Q: The target is a DUF5659 domain-containing protein from Methanospirillum, or possibly one domain of it: MNILKRKRTSKCTSGALVHEYTLSEPVDMSFIGLLGSFGSVEKKVMGDLVMFTFQKDEWFTLKGMSDDPIFYTTCQKSDSKAAEEFIDNLLTTYNNQQQEDGSGV

The starting binder is a nanobody of 122 residues: QVQLQESGGGLVQPGGSLRLSCSASGSDVEDLSMGWYRQALGKQRELVANILPSGRTVYIDSVKGRFTISRDNAKNMVYLQMNSLKPEDTAVYFCNAVDVARWSFDGDGDYWGQGTQVTVSS

The two are predicted to dock like this:
Amino acid sequence: MNILKRKRTSKCTSGALVHEYTLSEPVDMSFIGLLGSFGSVEKKVMGDLVMFTFQKDEWFTLKGMSDDPIFYTTCQKSDSKAAEEFIDNLLTTYNNQQQEDGSGV
Amino acid sequence: QVQLQESGGGLVQPGGSLRLSCSASGSDVEDLSMGWYRQALGKQRELVANILPSGRTVYIDSVKGRFTISRDNAKNMVYLQMNSLKPEDTAVYFCNAVDVARWSFDGDGDYWGQGTQVTVSS
């Protein structure tokens, strides 16, 4: 799973920035499960879809849907570098877990 | 603020067809998760179909192959084509829009129409 596109949206509140990330593959339940090890995840089940909100402490929010290659992040401008570093670590961790199933070693 | 208006409901015989329409204002439908829910008398509201900002579609199993969700971004409209209708499809159908970037359990970013009745009876 890699980032294909990142863009700032016009949706801003109280100095918070919202970014849209397009991924190389859809978000799956393994990705949503991994988020739970980094912070709190709230979910709404919509048939076969799961809409989710991830919160890391009080500074970073990530929102999306299962089976969709787009998620949205919200943080203050001063936290933008930390948010990018967190997302890179998250994707690296996810990618390593997908390779450790015994098929790629 | 997003406002939604449904139309196209009515009475049809089993095996018949209807097309529901949802007109949106206040935001572009291509930026929203747009969907149709239904509520039969005495039951909880359930998802029927959804179209994501990416254009990806999702259906519940009971309507797969019979119902098709689509959107027209130029007209800011979402449609539900319902074919091979059955008595169990009888319900009030609601248009729903979700702004995924704003959505919370408190109801932020979650918008609903007033509903349109679909009745499938011989």

How does it sit, with residues numbered sequentially along each chain?

A: Every structure and every effect on binding here is a computed prediction, not a laboratory measurement. CDR3 lies across the target's strands, touching Met51, Met65 and Tyr72, with salt bridges to target Lys11 and Lys44. CDR2 meets the target loop bearing Asp67 and Asp68. Ser33 in CDR1 rests on target Met65, and framework Tyr37 on target Met46.

Q: The first candidate has two CDR3 mutations, Val98 to Ile and Trp103 to Phe. Val98 touches target Met51. Trp103 lies against target Lys44, Met51 and Phe52, and its backbone hydrogen-bonds to Lys63. Is predicted binding worse or better?

A: Better, most likely, and this becomes the baseline. Ile98 reaches target Met46 as well as Met51. Phe103 keeps Met51 and the backbone bond, while binder Phe105 picks up target Lys44. The hydrophobic fit may be closer, but neither mutation can be credited alone.

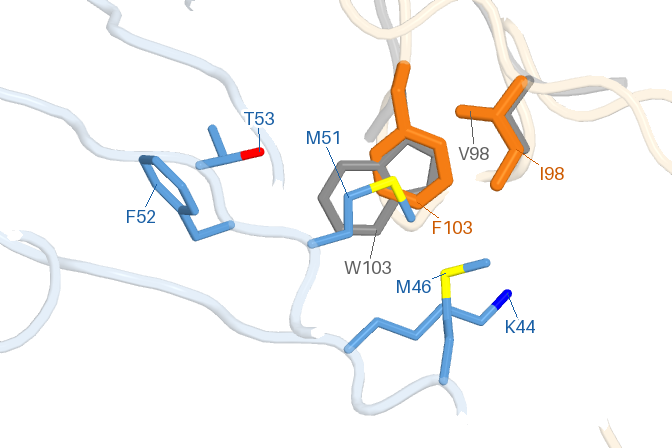
Val98 to Ile and Trp103 to Phe near target Met46 and Met51, with old side chains gray, new ones orange and target residues blue. Each close-up shows one of several predicted models, with close polar atoms joined by dashes; the discussion ignores those that don't recur across predictions.

Q: Arg56 in CDR2 hydrogen-bonds to the backbone of target Asp67. Would you expect a stronger or weaker binder from Arg56 to Leu?

A: Neither; the prediction is comparable, so Arg56 stays. Leucine cannot make that bond but lies against Asp67, which may compensate.

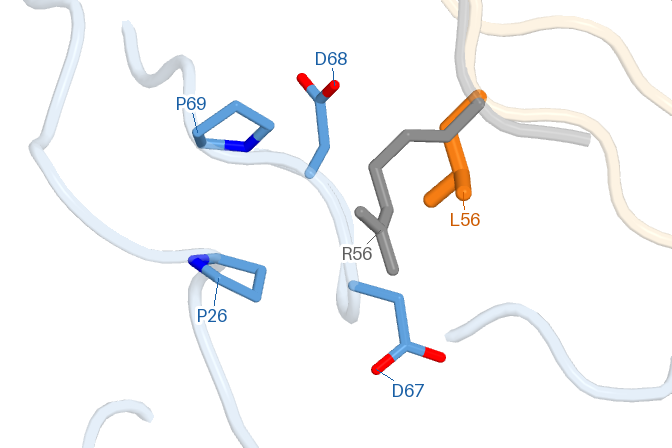
Arg56 to Leu beside target Asp67, Asp68 and Pro69.

Q: Ser33 in CDR1 rests on target Met65. With Ser33 to Asn, should we expect improvement?

A: No meaningful change is expected, and the baseline stands. Asparagine only grazes target Met46 and Met65. Binder Leu52 loses Met65 and Ser54 loses a hydrogen bond to target Asp68, apparently at little cost.

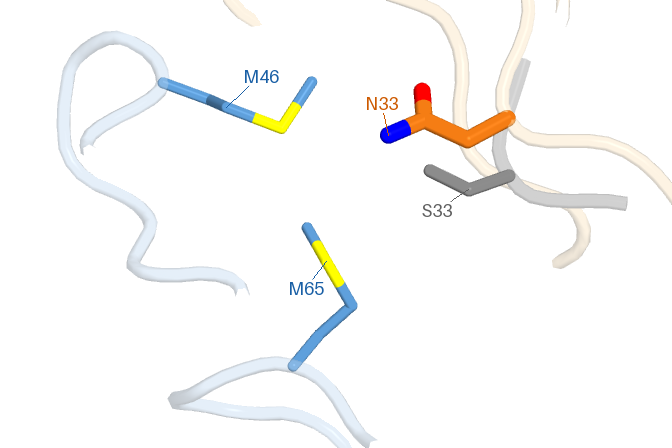
Ser33 to Asn near target Met46 and Met65.

Q: Arg102 in CDR3 hardly reaches target Lys63. Does Arg102 to Leu show enhanced predicted affinity?

A: Yes, enhanced, and the mutation is kept. Leu102 and binder Asp99 settle against target Lys11, and Phe105 gains target Thr53, though binder Ser33 and Asn50 lose contacts. Removing a positive charge near the target's lysines plausibly eases repulsion.

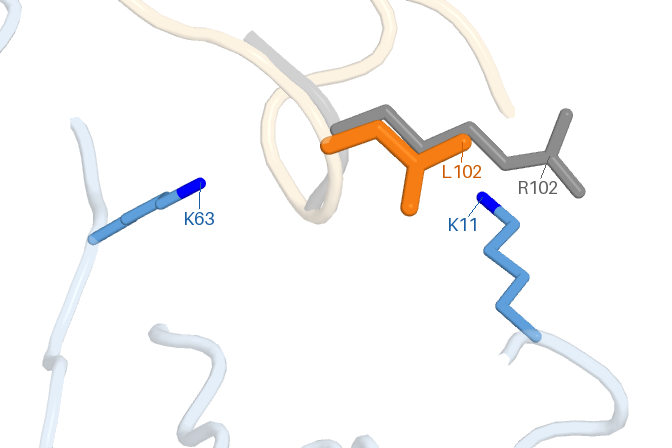
Arg102 to Leu near target Lys11 and Lys63.

Q: Phe105 in CDR3 covers target Glu42, Lys43, Lys44 and Thr53. Does Phe105 to His make modelled binding worse or better?

A: Worse, most likely. Histidine hydrogen-bonds to Glu42 but leaves the rest of that strand surface. The broad nonpolar ring seems to be worth more than the polar bond, so Phe105 remains.

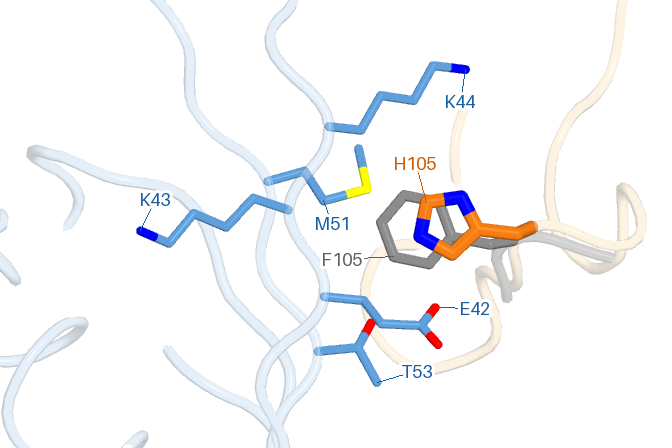
Phe105 to His beside target Glu42, Lys43, Lys44 and Thr53.

Q: Asp99 in CDR3 lies against target Lys11 and forms a salt bridge with it. Is Asp99 to Trp predicted to be stronger or weaker?

A: Weaker, so it is dropped. Tryptophan still touches Lys11, but it has no negative charge, and the lost salt bridge is the likely cost.

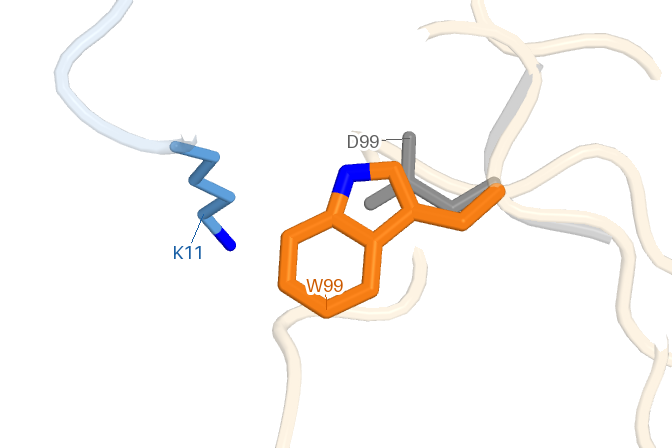
Asp99 to Trp next to target Lys11.

Q: Phe103 now touches target Met51 and Thr53, with its backbone bonded to Lys63. Should we expect Phe103 to Trp, restoring the original residue, to improve the binder?

A: No, expect a decline. Tryptophan keeps Met51 and the backbone bond but trades Thr53 for target Lys44, and binder Phe105 also loses Thr53. The smaller ring appears to let both aromatics sit well. This supports keeping Phe103 in its own right.

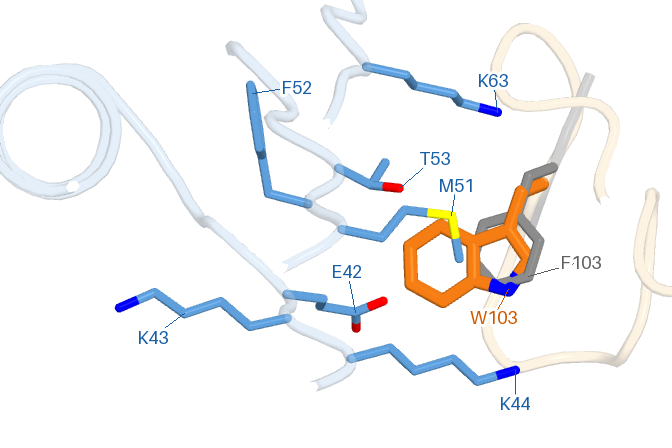
Phe103 to Trp among target Lys44, Met51, Thr53 and Lys63.

Q: Ile98 sits against target Met46 and Met51. Does Ile98 to Tyr enhance predicted affinity over the baseline?

A: No, it is greatly diminished, and Ile98 stays. Tyrosine keeps both methionines and adds target Met65, while binder Asp31 gains a backbone hydrogen bond to target Lys11. The contacts do not explain the drop; a bulky ring with a hydroxyl may fit poorly among methionines.

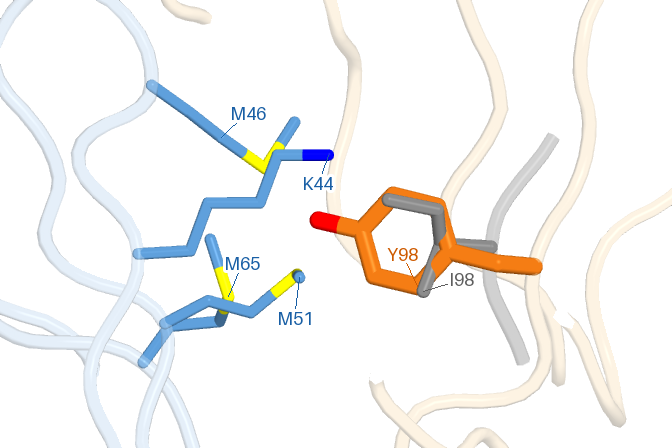
Ile98 to Tyr near target Met46, Met51 and Met65.

Q: Returning to Asp99 and its salt bridge with target Lys11, is predicted binding worse or better with Asp99 to Pro?

A: Much worse, most likely. Proline makes no lasting contact with the target. Binder Asp31 takes over the salt bridge to Lys11, yet that does not rescue the candidate. Besides removing the charge, proline may bend CDR3 unfavorably.

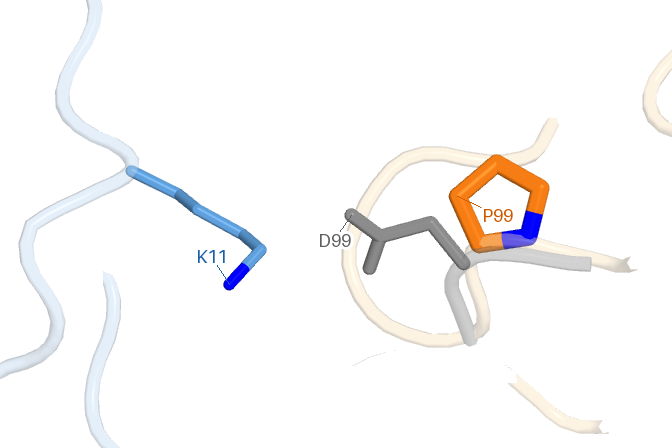
Asp99 to Pro near target Lys11.

Q: And if that same Lys11 partner is changed by Asp99 to Tyr, would you predict a stronger or weaker binder?

A: Far weaker. Tyrosine only brushes target Lys11. Every replacement tried here removes the negative charge and fares worse, which suggests the charge pair matters at this position. Asp99 is retained.

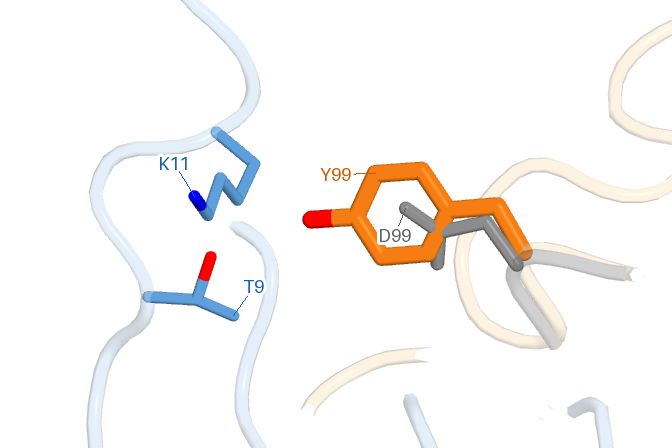
Asp99 to Tyr near target Thr9 and Lys11.

Q: Ala101 in CDR3 touches target Tyr72. Should we expect improvement from Ala101 to Glu?

A: No, expect a steep decline, leaving the baseline as it is. Glutamate hydrogen-bonds to target Thr9, touches Lys11, Val18 and Tyr72, and makes a backbone bond to Lys63. However, binder Asp99 no longer lies against Lys11. The new acid may compete with Asp99, or be ill suited to the nonpolar surface of Val18 and Tyr72.

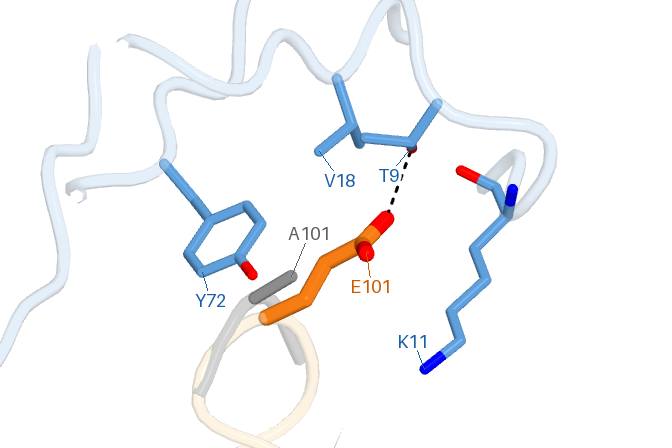
Ala101 to Glu among target Thr9, Lys11, Val18 and Tyr72.

Q: Starting again from that alanine against target Tyr72, does Ala101 to Pro show enhanced predicted affinity?

A: Yes, enhanced, making a new baseline. Proline nestles against target Lys11, Val18 and Tyr72, with a backbone bond to Lys63. Binder Ser33 and Asn50 regain target Met65 and Leu49 respectively, and Ser54 adds a backbone bond to target Asp68. Glutamate touched much the same residues, so the advantage probably lies in a compact, uncharged ring that steadies the loop.

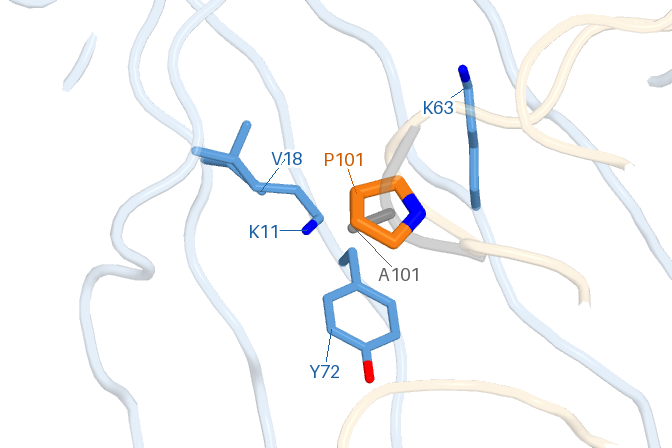
Ala101 to Pro among target Lys11, Val18, Lys63 and Tyr72.

Q: The next candidate combines Ser54 to Arg with Pro101 to Leu. Ser54 in CDR2 hydrogen-bonds to target Asp68 and touches Pro69 and Ile70, while Pro101 has the contacts just described. Is modelled binding worse or better?

A: Much worse, most likely, and neither is kept. Arg54 forms a salt bridge with target Asp68 but gives up serine's hydrogen bonds and the Pro69 contact. Leu101 loses target Val18, and binder Ser33, Asn50 and Leu52 lose contacts too. This candidate cannot show which mutation is responsible.

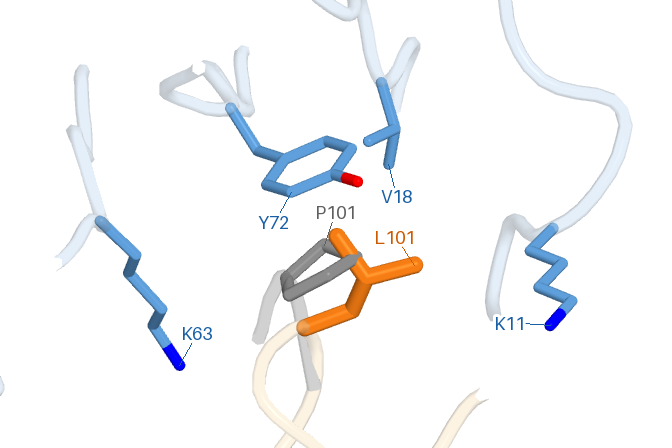
Pro101 to Leu near target Lys11, Val18, Lys63 and Tyr72.

Q: Leu102 at this point only skims target Thr13 and Lys63. Would Leu102 to Pro be predicted stronger or weaker?

A: Far weaker, so Leu102 stays. The prediction finds no reliable placement for the binder, leaving no contacts to interpret. A second consecutive proline may force CDR3 out of shape.

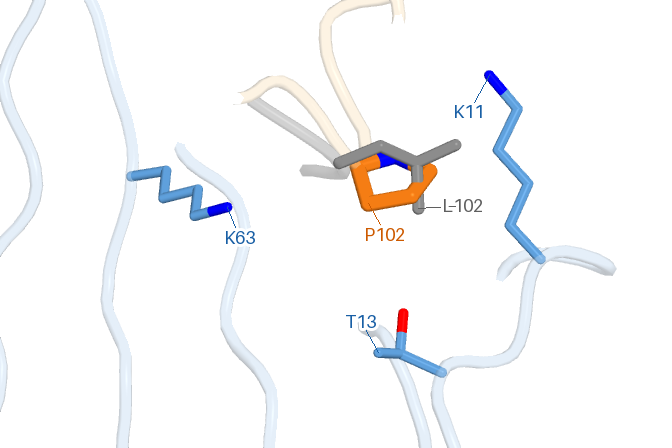
Leu102 to Pro with target Lys11, Thr13 and Lys63.

Q: Pro101 rests on target Lys11, Val18 and Tyr72. Should we expect Pro101 to Leu alone to improve the binder?

A: No, expect a large decline, and proline is retained. Leucine keeps Lys11, Val18 and the backbone bond to target Lys63, but exchanges Tyr72 for Thr13. Binder Val100 also loses target Met51. Being nonpolar is apparently not enough; proline's size or rigidity seems to count. This mutation could account for the earlier pair's decline, leaving the effect of Arg54 unresolved.

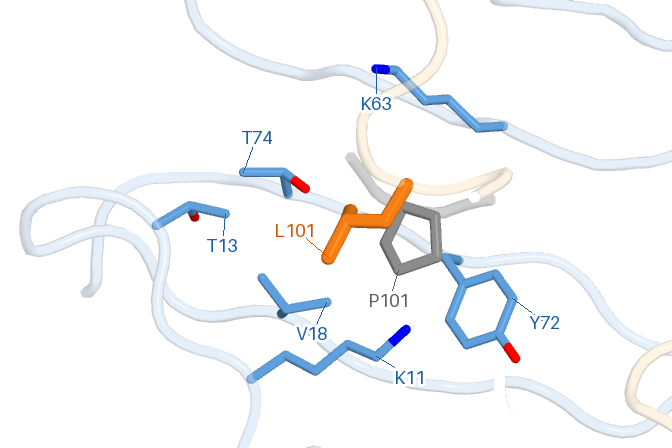
Pro101 to Leu among target Lys11, Thr13, Val18 and Tyr72.

Q: Pro53 in CDR2 makes only faint contact with target Asp68, Ile70 and Tyr72. Does Pro53 to Ile enhance predicted affinity?

A: Yes, enhanced, and it is carried forward. Isoleucine lies against target Ile70 and Tyr72, probably covering a nonpolar patch that proline scarcely reached. Binder Tyr37, Leu52 and Arg56 gain target Met46, Asp67 and Pro26 respectively, while Leu52 loses target Leu49 and Ser54 loses Ile70.

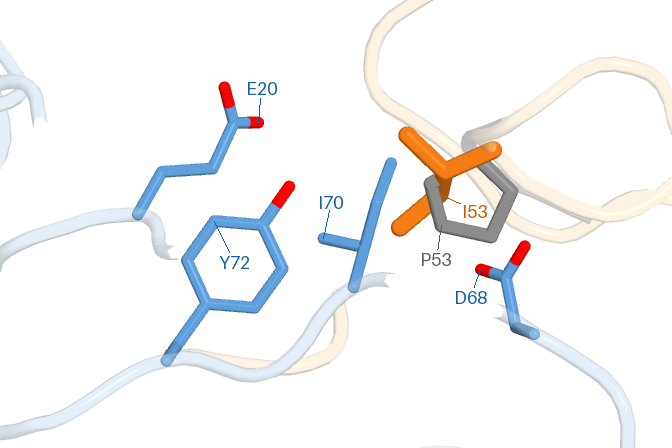
Pro53 to Ile beside target Asp68, Ile70 and Tyr72.

Q: Which design is best overall?

A: That last candidate, carrying Pro53 to Ile, Val98 to Ile, Ala101 to Pro, Arg102 to Leu and Trp103 to Phe. It is predicted to bind far better than the start, with a confidently modelled interface.

Its sequence is: QVQLQESGGGLVQPGGSLRLSCSASGSDVEDLSMGWYRQALGKQRELVANILISGRTVYIDSVKGRFTISRDNAKNMVYLQMNSLKPEDTAVYFCNAIDVPLFSFDGDGDYWGQGTQVTVSS

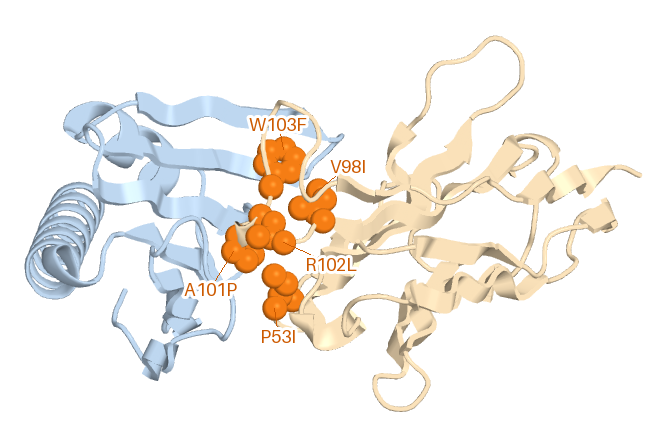
The whole final complex, with the target pale blue, the binder pale orange and the side chains that differ from the start as orange spheres.

Q: What does this target want from a binder?

A: The predictions favor well-fitted nonpolar side chains over its strands. Binder Ile98 covers target Met46, Val100 lies among Met51, Met65 and Tyr72, and Ile53 covers Ile70 and Tyr72. Position 101 favors a compact proline, and phenylalanines at 103 and 105 share the surface around target Lys44 and Thr53. Binder residues 101 and 103 also make backbone bonds to target Lys63.

Around that core, the predictions favor an acid at 99 for target Lys11, and leucine over arginine at 102. Binder Asp110 pairs with target Lys44 and Ser54 bonds to target Asp68, though neither is varied alone. Positions 33 and 56 tolerate the substitutions tried.

The changes to avoid are losing the charge at 99, bulkier rings at 98 or 103, glutamate or leucine at 101, proline at 102 and histidine at 105. Extra contacts alone do not ensure better predicted binding; size, charge and loop shape appear to need to suit the site too.